The binder, a nanobody, covers a mostly helical surface of the REDY-like protein HapK from Actinomycetes, along with an adjoining loop. Charged and polar side chains mingle there with valine, proline and phenylalanine.

Target sequence: MAVSAINMFRLRPGVDAADFESFSAELDRPTCLQFDVVLDFNVYLVDDGDPAHPHVIEVMTVASWPEWEKVRDNASELRPVVSRFDELVEPGSVTTYLTRHSLLPQEI

Starting binder sequence: QVQLVESGGGLVQPGGRLRLSCAASGFTFIPSAMQWYRQSPGTERELVAAINGISGSTDYGDSVKGRFTISRDNAKTTVYLEMNSLKPEDTATYYCSALSWGTEYWGRGTQVTVSS

This is the structural model for those sequences.
Amino acid sequence: MAVSAINMFRLRPGVDAADFESFSAELDRPTCLQFDVVLDFNVYLVDDGDPAHPHVIEVMTVASWPEWEKVRDNASELRPVVSRFDELVEPGSVTTYLTRHSLLPQEI
Amino acid sequence: QVQLVESGGGLVQPGGRLRLSCAASGFTFIPSAMQWYRQSPGTERELVAAINGISGSTDYGDSVKGRFTISRDNAKTTVYLEMNSLKPEDTATYYCSALSWGTEYWGRGTQVTVSS
Repeated sequence: MAVSAINMFRLRPGVDAADFESFSAELDRPTCLQFDVVLDFNVYLVDDGDPAHPHVIEVMTVASWPEWEKVRDNASELRPVVSRFDELVEPGSVTTYLTRHSLLPQEI
Repeated sequence: QVQLVESGGGLVQPGGRLRLSCAASGFTFIPSAMQWYRQSPGTERELVAAINGISGSTDYGDSVKGRFTISRDNAKTTVYLEMNSLKPEDTATYYCSALSWGTEYWGRGTQVTVSS
């Protein structure tokens, strides 16, 4: 069953949204989307001005969460991605919700 | 699932040596920074040593510089702490720690006791 992982997190002090956006566009998204298990990967920059809110929200949809976990934990292609992510992201700030997409019909 | 399992703790006399090991699984070991922390009852955890996953660069707490050495074996997914010239002040629970995809992971700790 497809799973949409919603990740919310803060950037380290001194890291701005443009630094993360460049990482996302140039490395994270292109690398992750090469794997067949990754169906979609979108990144949203939080811009509401509330200092208590996360800075970034990511939504990655995968065909199988266990298969994604195997890729995430073992693929050598992801080593530079993990390293850069951890340079930019505040440790301990990541909150993840594993969700399923509601498939109820919608009107145009 | 992530597992960090420390071993090698024990009772040792002042001036003695110990080698701690931390076997890691369930995350991308090579890019992950690995650390040793220690904590005595009633105190906050303090950094003992850290090793970068990509560069292999190390860092040490001031009280252990020159006496302790951190290293890693990527093939065995294991990080080590060589502790030399142990002092009673080194008595603590030693914890292995990893950072991966923004999450800090902690082992259960291993006790080191330095006493006559």

All structures and binding outcomes are computed predictions, not measurements.

In the starting design, the binder's CDR1 loop meets target D73, R79 and V82 through T28, I30 and P31. In CDR3, W101 lies against the helical surface, while L99, G102 and E104 reach target D86 and the loop at P91 and G92. Every change is made in the binder. Each mutant is compared with the reference, the best design up to that point, which is initially the starting design.

Given W101D, the model expects greatly diminished binding. The tryptophan rests against target R72, V81, V82 and F85, and its backbone forms a hydrogen bond with D86. With aspartate, the binder cannot be placed reliably. A short, charged side chain is probably a poor substitute for a broad ring on this largely nonpolar patch.

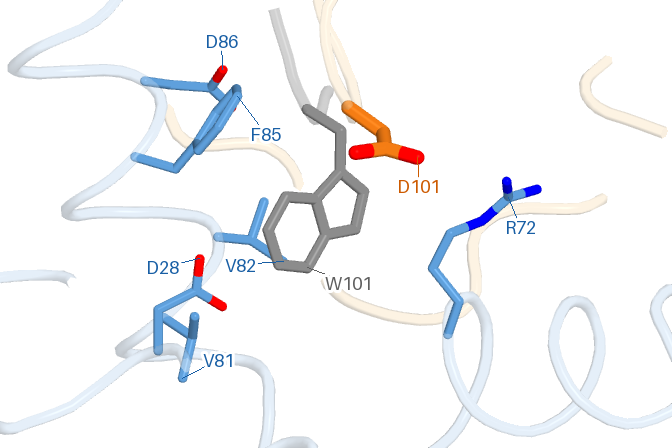
W101D overlaid on the reference pose near target R72, V81, V82 and F85, with the old side chain gray, the new one orange and target residues blue. Each close-up shows one of several predicted models, with close polar atoms joined by dashes; some don't hold up in repeat predictions, and the text doesn't count them.

The predicted affinity of I30V is essentially unaltered. Valine is one carbon smaller than isoleucine but leans on target R79 just as isoleucine does, so that carbon appears dispensable. The reference keeps I30.

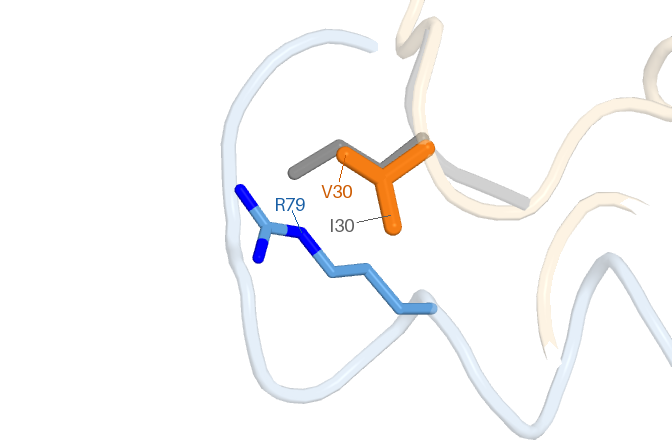
I30V beside target R79.

For E104Y, the prediction is sharply reduced binding. The CDR3 glutamate lies against target P91, whereas the mutant has no dependable docking position. Aromatic rings often stack well on proline, and the original contact does not explain why this exchange fares so poorly.

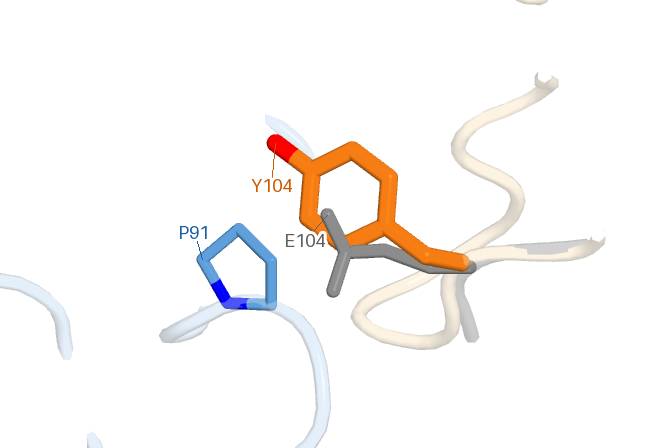
E104Y superimposed on the reference pose beside target P91.

With I30D+W101D, binding is expected to be far weaker. The changes put negative charges where isoleucine meets target R79 and tryptophan covers V81, V82 and F85, and no convincing complex results. Aspartate could in principle pair with the arginine, but no rescue is evident. Because W101D alone causes a large loss, the effect of I30D remains unknown.

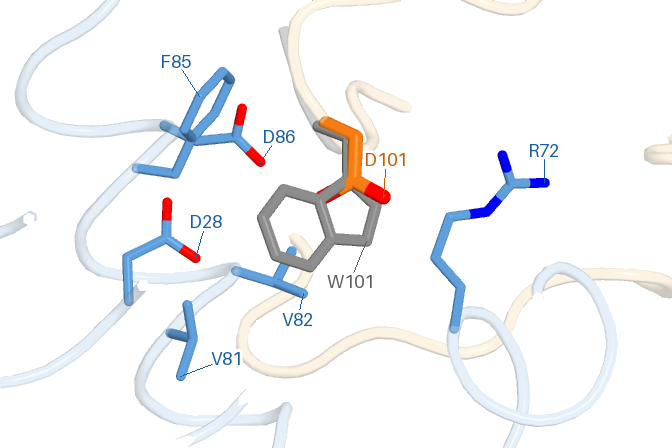
The W101D change of the double mutant, laid onto the reference pose near target R72, V81, V82 and F85.

Modelled affinity for I30V+G102N is compromised. In the reference, I30 touches target R79, and the G102 backbone hydrogen-bonds to target D86 and the backbone of G92. The mutant's placement is uncertain. Since I30V alone is neutral, G102N is the likely cause: a side chain here may crowd the target or disfavor a backbone shape that glycine adopts easily.

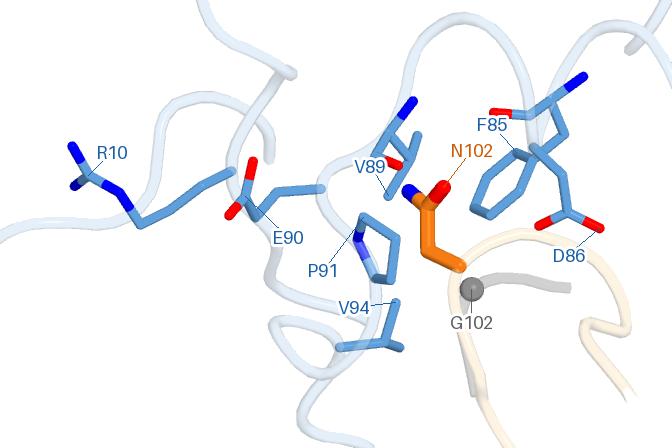
G102N overlaid on the reference pose among target F85, D86, V89, P91 and V94.

L99Y+W101F is predicted to reduce binding. Leucine ordinarily sits against target D86 and P91, next to the patch covered by tryptophan, and the model finds no trustworthy arrangement for their replacements. Phenylalanine may cover too little of the patch, or tyrosine may be too bulky at position 99, but the two effects cannot be separated.

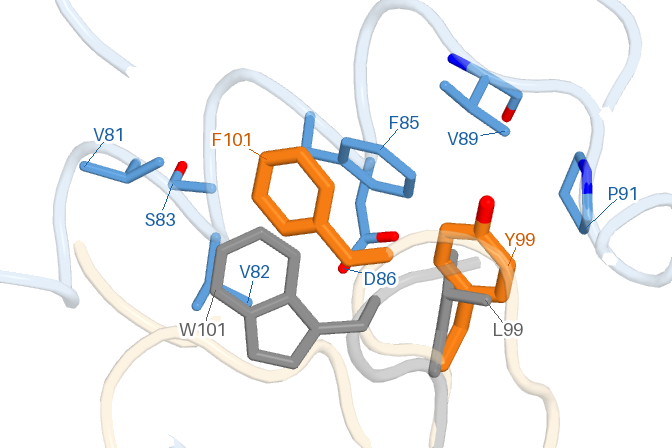
L99Y+W101F laid onto the reference pose near target V81, V82, F85, D86 and P91.

Given F27A+G102H, the model expects diminished binding. F27 in CDR1 has no lasting contact with the target, although it may support its own loop, while G102 supplies the backbone bonds to target D86 and G92. The mutant's binding geometry is unresolved. The loss fits a need for glycine at position 102, though F27A may contribute.

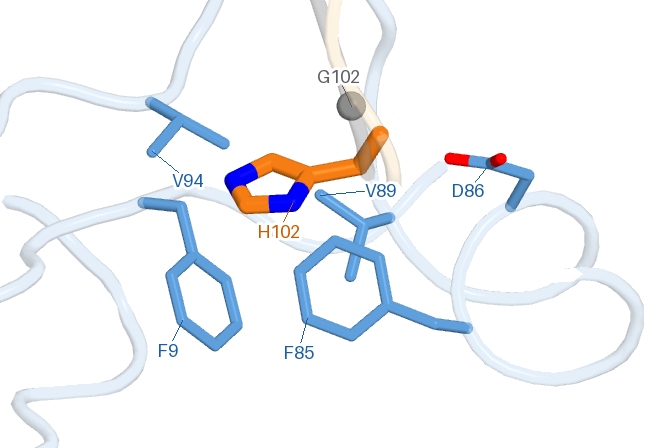
G102H superimposed on the reference pose near target F9, F85, D86, V89 and V94.

The computed affinity of I54L is improved. Isoleucine at this CDR2 position only grazes target S83, whereas leucine settles against both R79 and S83. Moving the branch point one carbon farther from the backbone apparently lets the same nonpolar volume fit the helix better. The gain comes despite the loss of the hydrogen bond from binder T28 to the target D73 backbone, and this mutant becomes the reference.

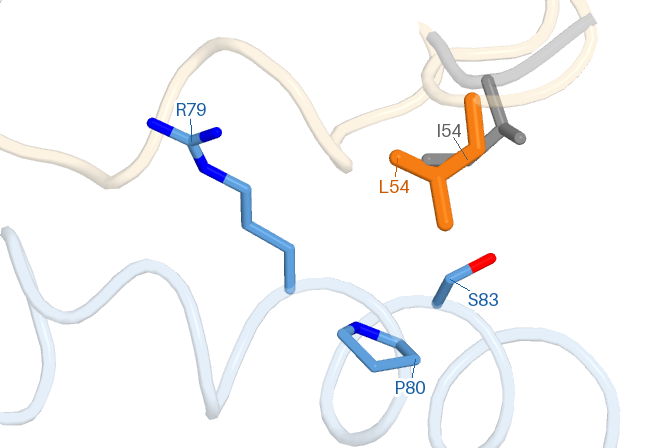
I54L beside target R79, P80 and S83.

For S100Y, the prediction is enhanced binding. The small CDR3 serine scarcely reaches target V82 and D86. Tyrosine lies against V82 and hydrogen-bonds to target D73, so its ring and terminal hydroxyl seem well matched to a nonpolar surface with an acid beyond it. Elsewhere, binder T28 trades its packing against D73 for the restored hydrogen bond, binder N52 bonds to target S83, and binder L54 reaches target P80. S100Y is carried forward with I54L.

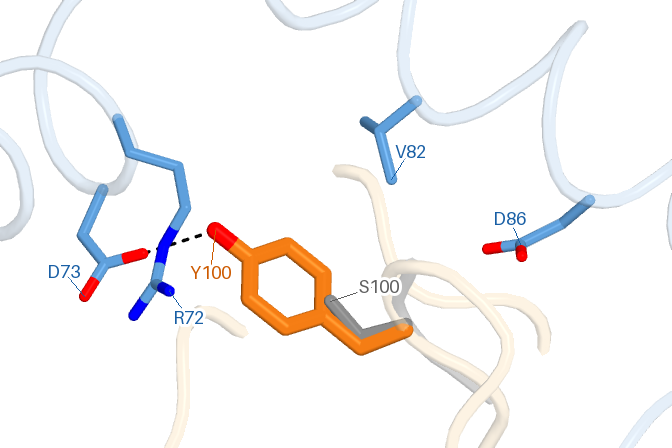
S100Y among target R72, D73, V82 and D86.

With L54Y+Y100I, binding is expected to fall steeply. Tyrosine at position 54 retains leucine's contacts with target R79, P80 and S83, but isoleucine at 100 loses the bond to D73 and only brushes V82 and D86. CDR1 also rearranges: binder F29 moves onto target D73, R79 and V82, while binder I30 and P31 lose their hold. Removing Y100 is a plausible cause, although the larger ring at 54 may share responsibility.

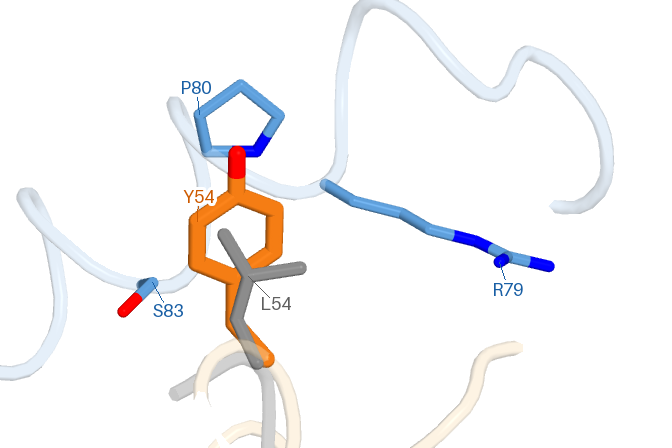
L54Y beside target R79, P80 and S83.

Predicted affinity for L54W+Y100L is lower. Tryptophan likewise preserves the contacts with target R79, P80 and S83, while leucine at 100 has no hydroxyl to offer D73 and makes only marginal contact with V82 and D86. The contacts again point to position 100, without showing that an aromatic residue at 54 is harmless.

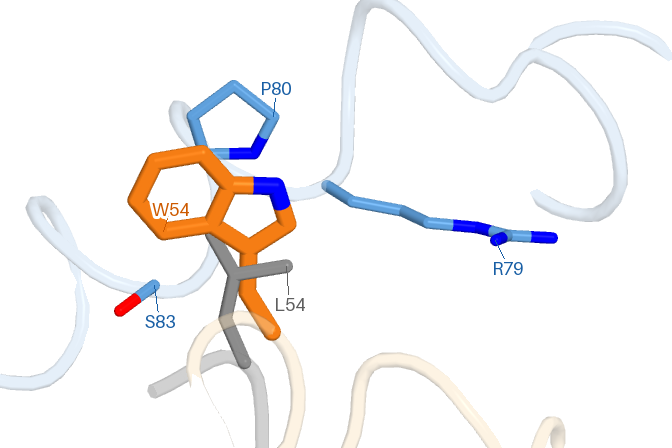
L54W beside target R79, P80 and S83.

L99F+W101Y is predicted to reduce binding severely. The changes replace the leucine on target D86 and P91 and the tryptophan on R72, V81, V82 and F85, and no well-defined complex emerges. As with L99Y+W101F, enlarging position 99 while shrinking the ring at 101 fares badly, which suggests that shape matters here as well as hydrophobicity.

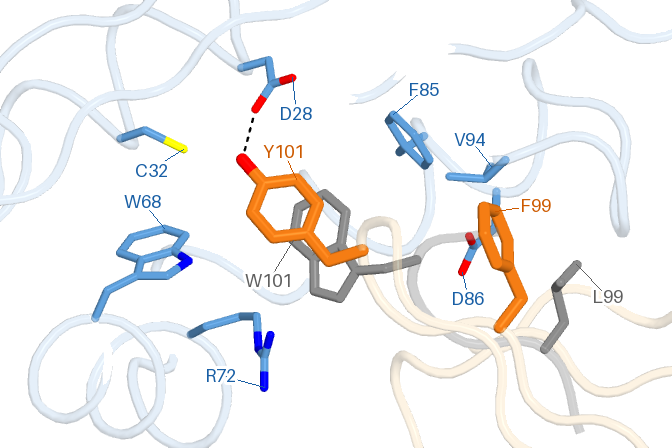
L99F+W101Y with target W68, R72, F85, D86 and V94.

Given N52F+Y100S, the model expects weaker binding. Phenylalanine cannot make asparagine's hydrogen bond to target S83 and merely skims target R12. Serine at 100 gives up the bond to D73 and most of the contact with V82. In CDR1, binder S32 gains a hydrogen bond and packing with target D86, but T28 loses its bond to target D73 and P31 leaves target R79 and V82. Either change could account for the decline.

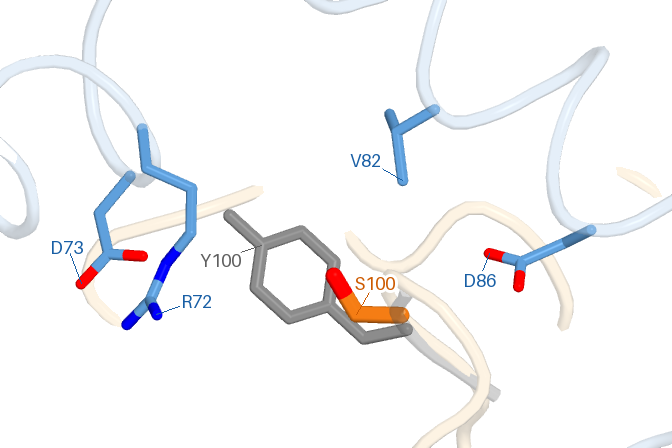
Y100S among target R72, D73, V82 and D86.

Modelled affinity for F29M+G53L is improved. Neither original residue contacts the target consistently in the reference. Methionine now nestles against target D73, L78 and R79 and forms a backbone-to-backbone hydrogen bond with D73, while the L53 backbone bonds to R79. Binder S32 gains hydrogen bonds to target D86 and the V82 backbone. Meanwhile, binder P31 releases target R79 and V82, and binder T28 shifts from bonding with D73 to resting against it. The flexible methionine may help CDR1 reseat, but its effect is not isolated from that of G53L. Both changes enter the reference.

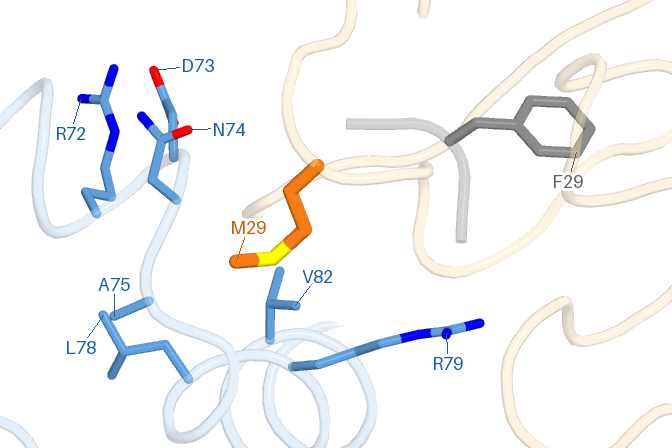
F29M near target D73, N74, L78 and R79, with the previous binder laid onto the new pose.

For I30P+T103E, the prediction is stronger binding. Proline keeps isoleucine's contact with target R79, and neither threonine nor glutamate at CDR3 position 103 engages the target steadily. The contacts therefore do not explain the gain. Proline might stiffen CDR1 in a useful shape, or the added charge might act indirectly. Both changes are retained.

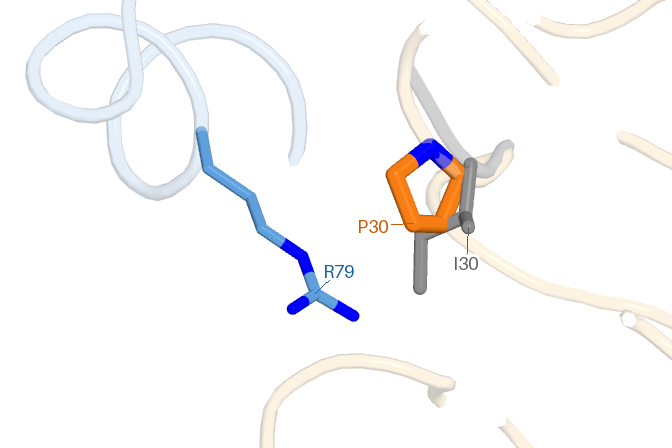
I30P beside target R79.

With Y100L+E104L, binding is expected to diminish. Leucine at 104 still lies against target P91, but leucine at 100 again forfeits the bond to target D73 and hardly reaches V82 and D86. Binder M29 also loses its backbone bond to D73 and its contact with R79. Y100 may thus help to seat CDR1, since both engage D73, although a cost from E104L cannot be excluded.

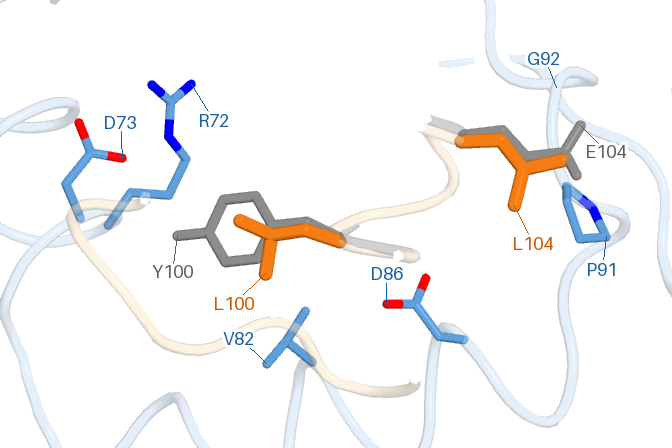
Y100L+E104L near target D73, V82, D86 and P91.

The computed affinity of M29F+S32Y is heavily compromised. In the reference, M29 bonds to the target D73 backbone and fits among D73, N74, L78 and R79, while S32 sits against target D86 and bonds to it and to the V82 backbone. With aromatic rings at both positions, the model cannot settle on a binding mode. Tyrosine may be too long for serine's close bonds, and phenylalanine too rigid for methionine's niche. Neither change is kept.

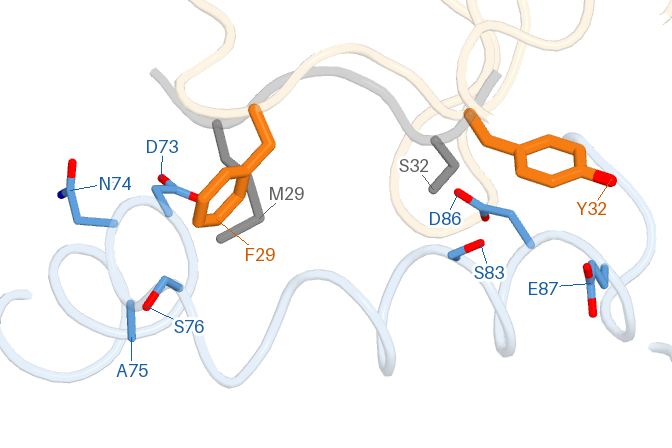
M29F+S32Y with target D73, N74, S83, D86 and E87.

The best design overall is F29M+I30P+G53L+I54L+S100Y+T103E. It is predicted to bind far better than the starting design, and its interface is modelled with confidence.

Final binder sequence: QVQLVESGGGLVQPGGRLRLSCAASGFTMPPSAMQWYRQSPGTERELVAAINLLSGSTDYGDSVKGRFTISRDNAKTTVYLEMNSLKPEDTATYYCSALYWGEEYWGRGTQVTVSS

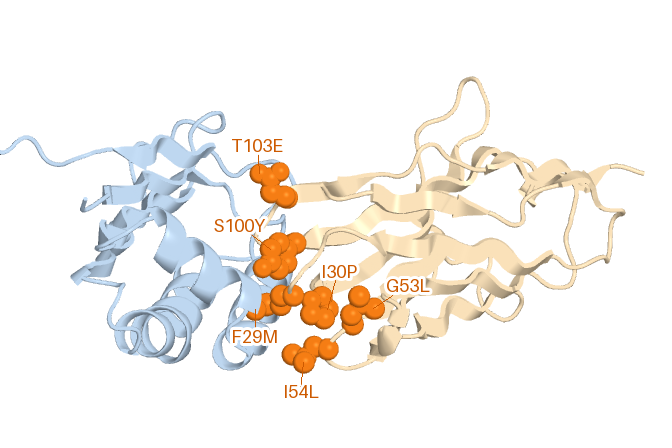
The final complex, with the target pale blue, the binder pale orange and the side chains that differ from the starting design as orange spheres.

On this face of HapK, the predictions favor a binder that covers the nonpolar parts of the helical surface and hydrogen-bonds to target D73, R79, S83 and D86. In CDR3, that means a broad tryptophan at 101 over target V81, V82 and F85, and a tyrosine at 100 spanning target V82 and D73. These are flanked by leucine at 99, glycine at 102 for close backbone bonding, and glutamate at 104 beside target P91. In CDR2, the favored residues are a hydrogen-bonding asparagine at 52 and a leucine at 54 against target R79, P80 and S83. In CDR1, they are a flexible methionine at 29, a compact nonpolar residue at 30 and a small polar serine at 32. The gains from M29 with L53, and from P30 with E103, are established only as pairs.

The predictions argue most directly against aspartate at binder position 101 and tyrosine at 104. Combined changes also argue against adding a side chain at 102, replacing Y100 with serine or an aliphatic residue, pairing an aromatic residue at 99 with a smaller ring at 101, and putting bulky rings in place of the hydrogen-bonding S32 and N52.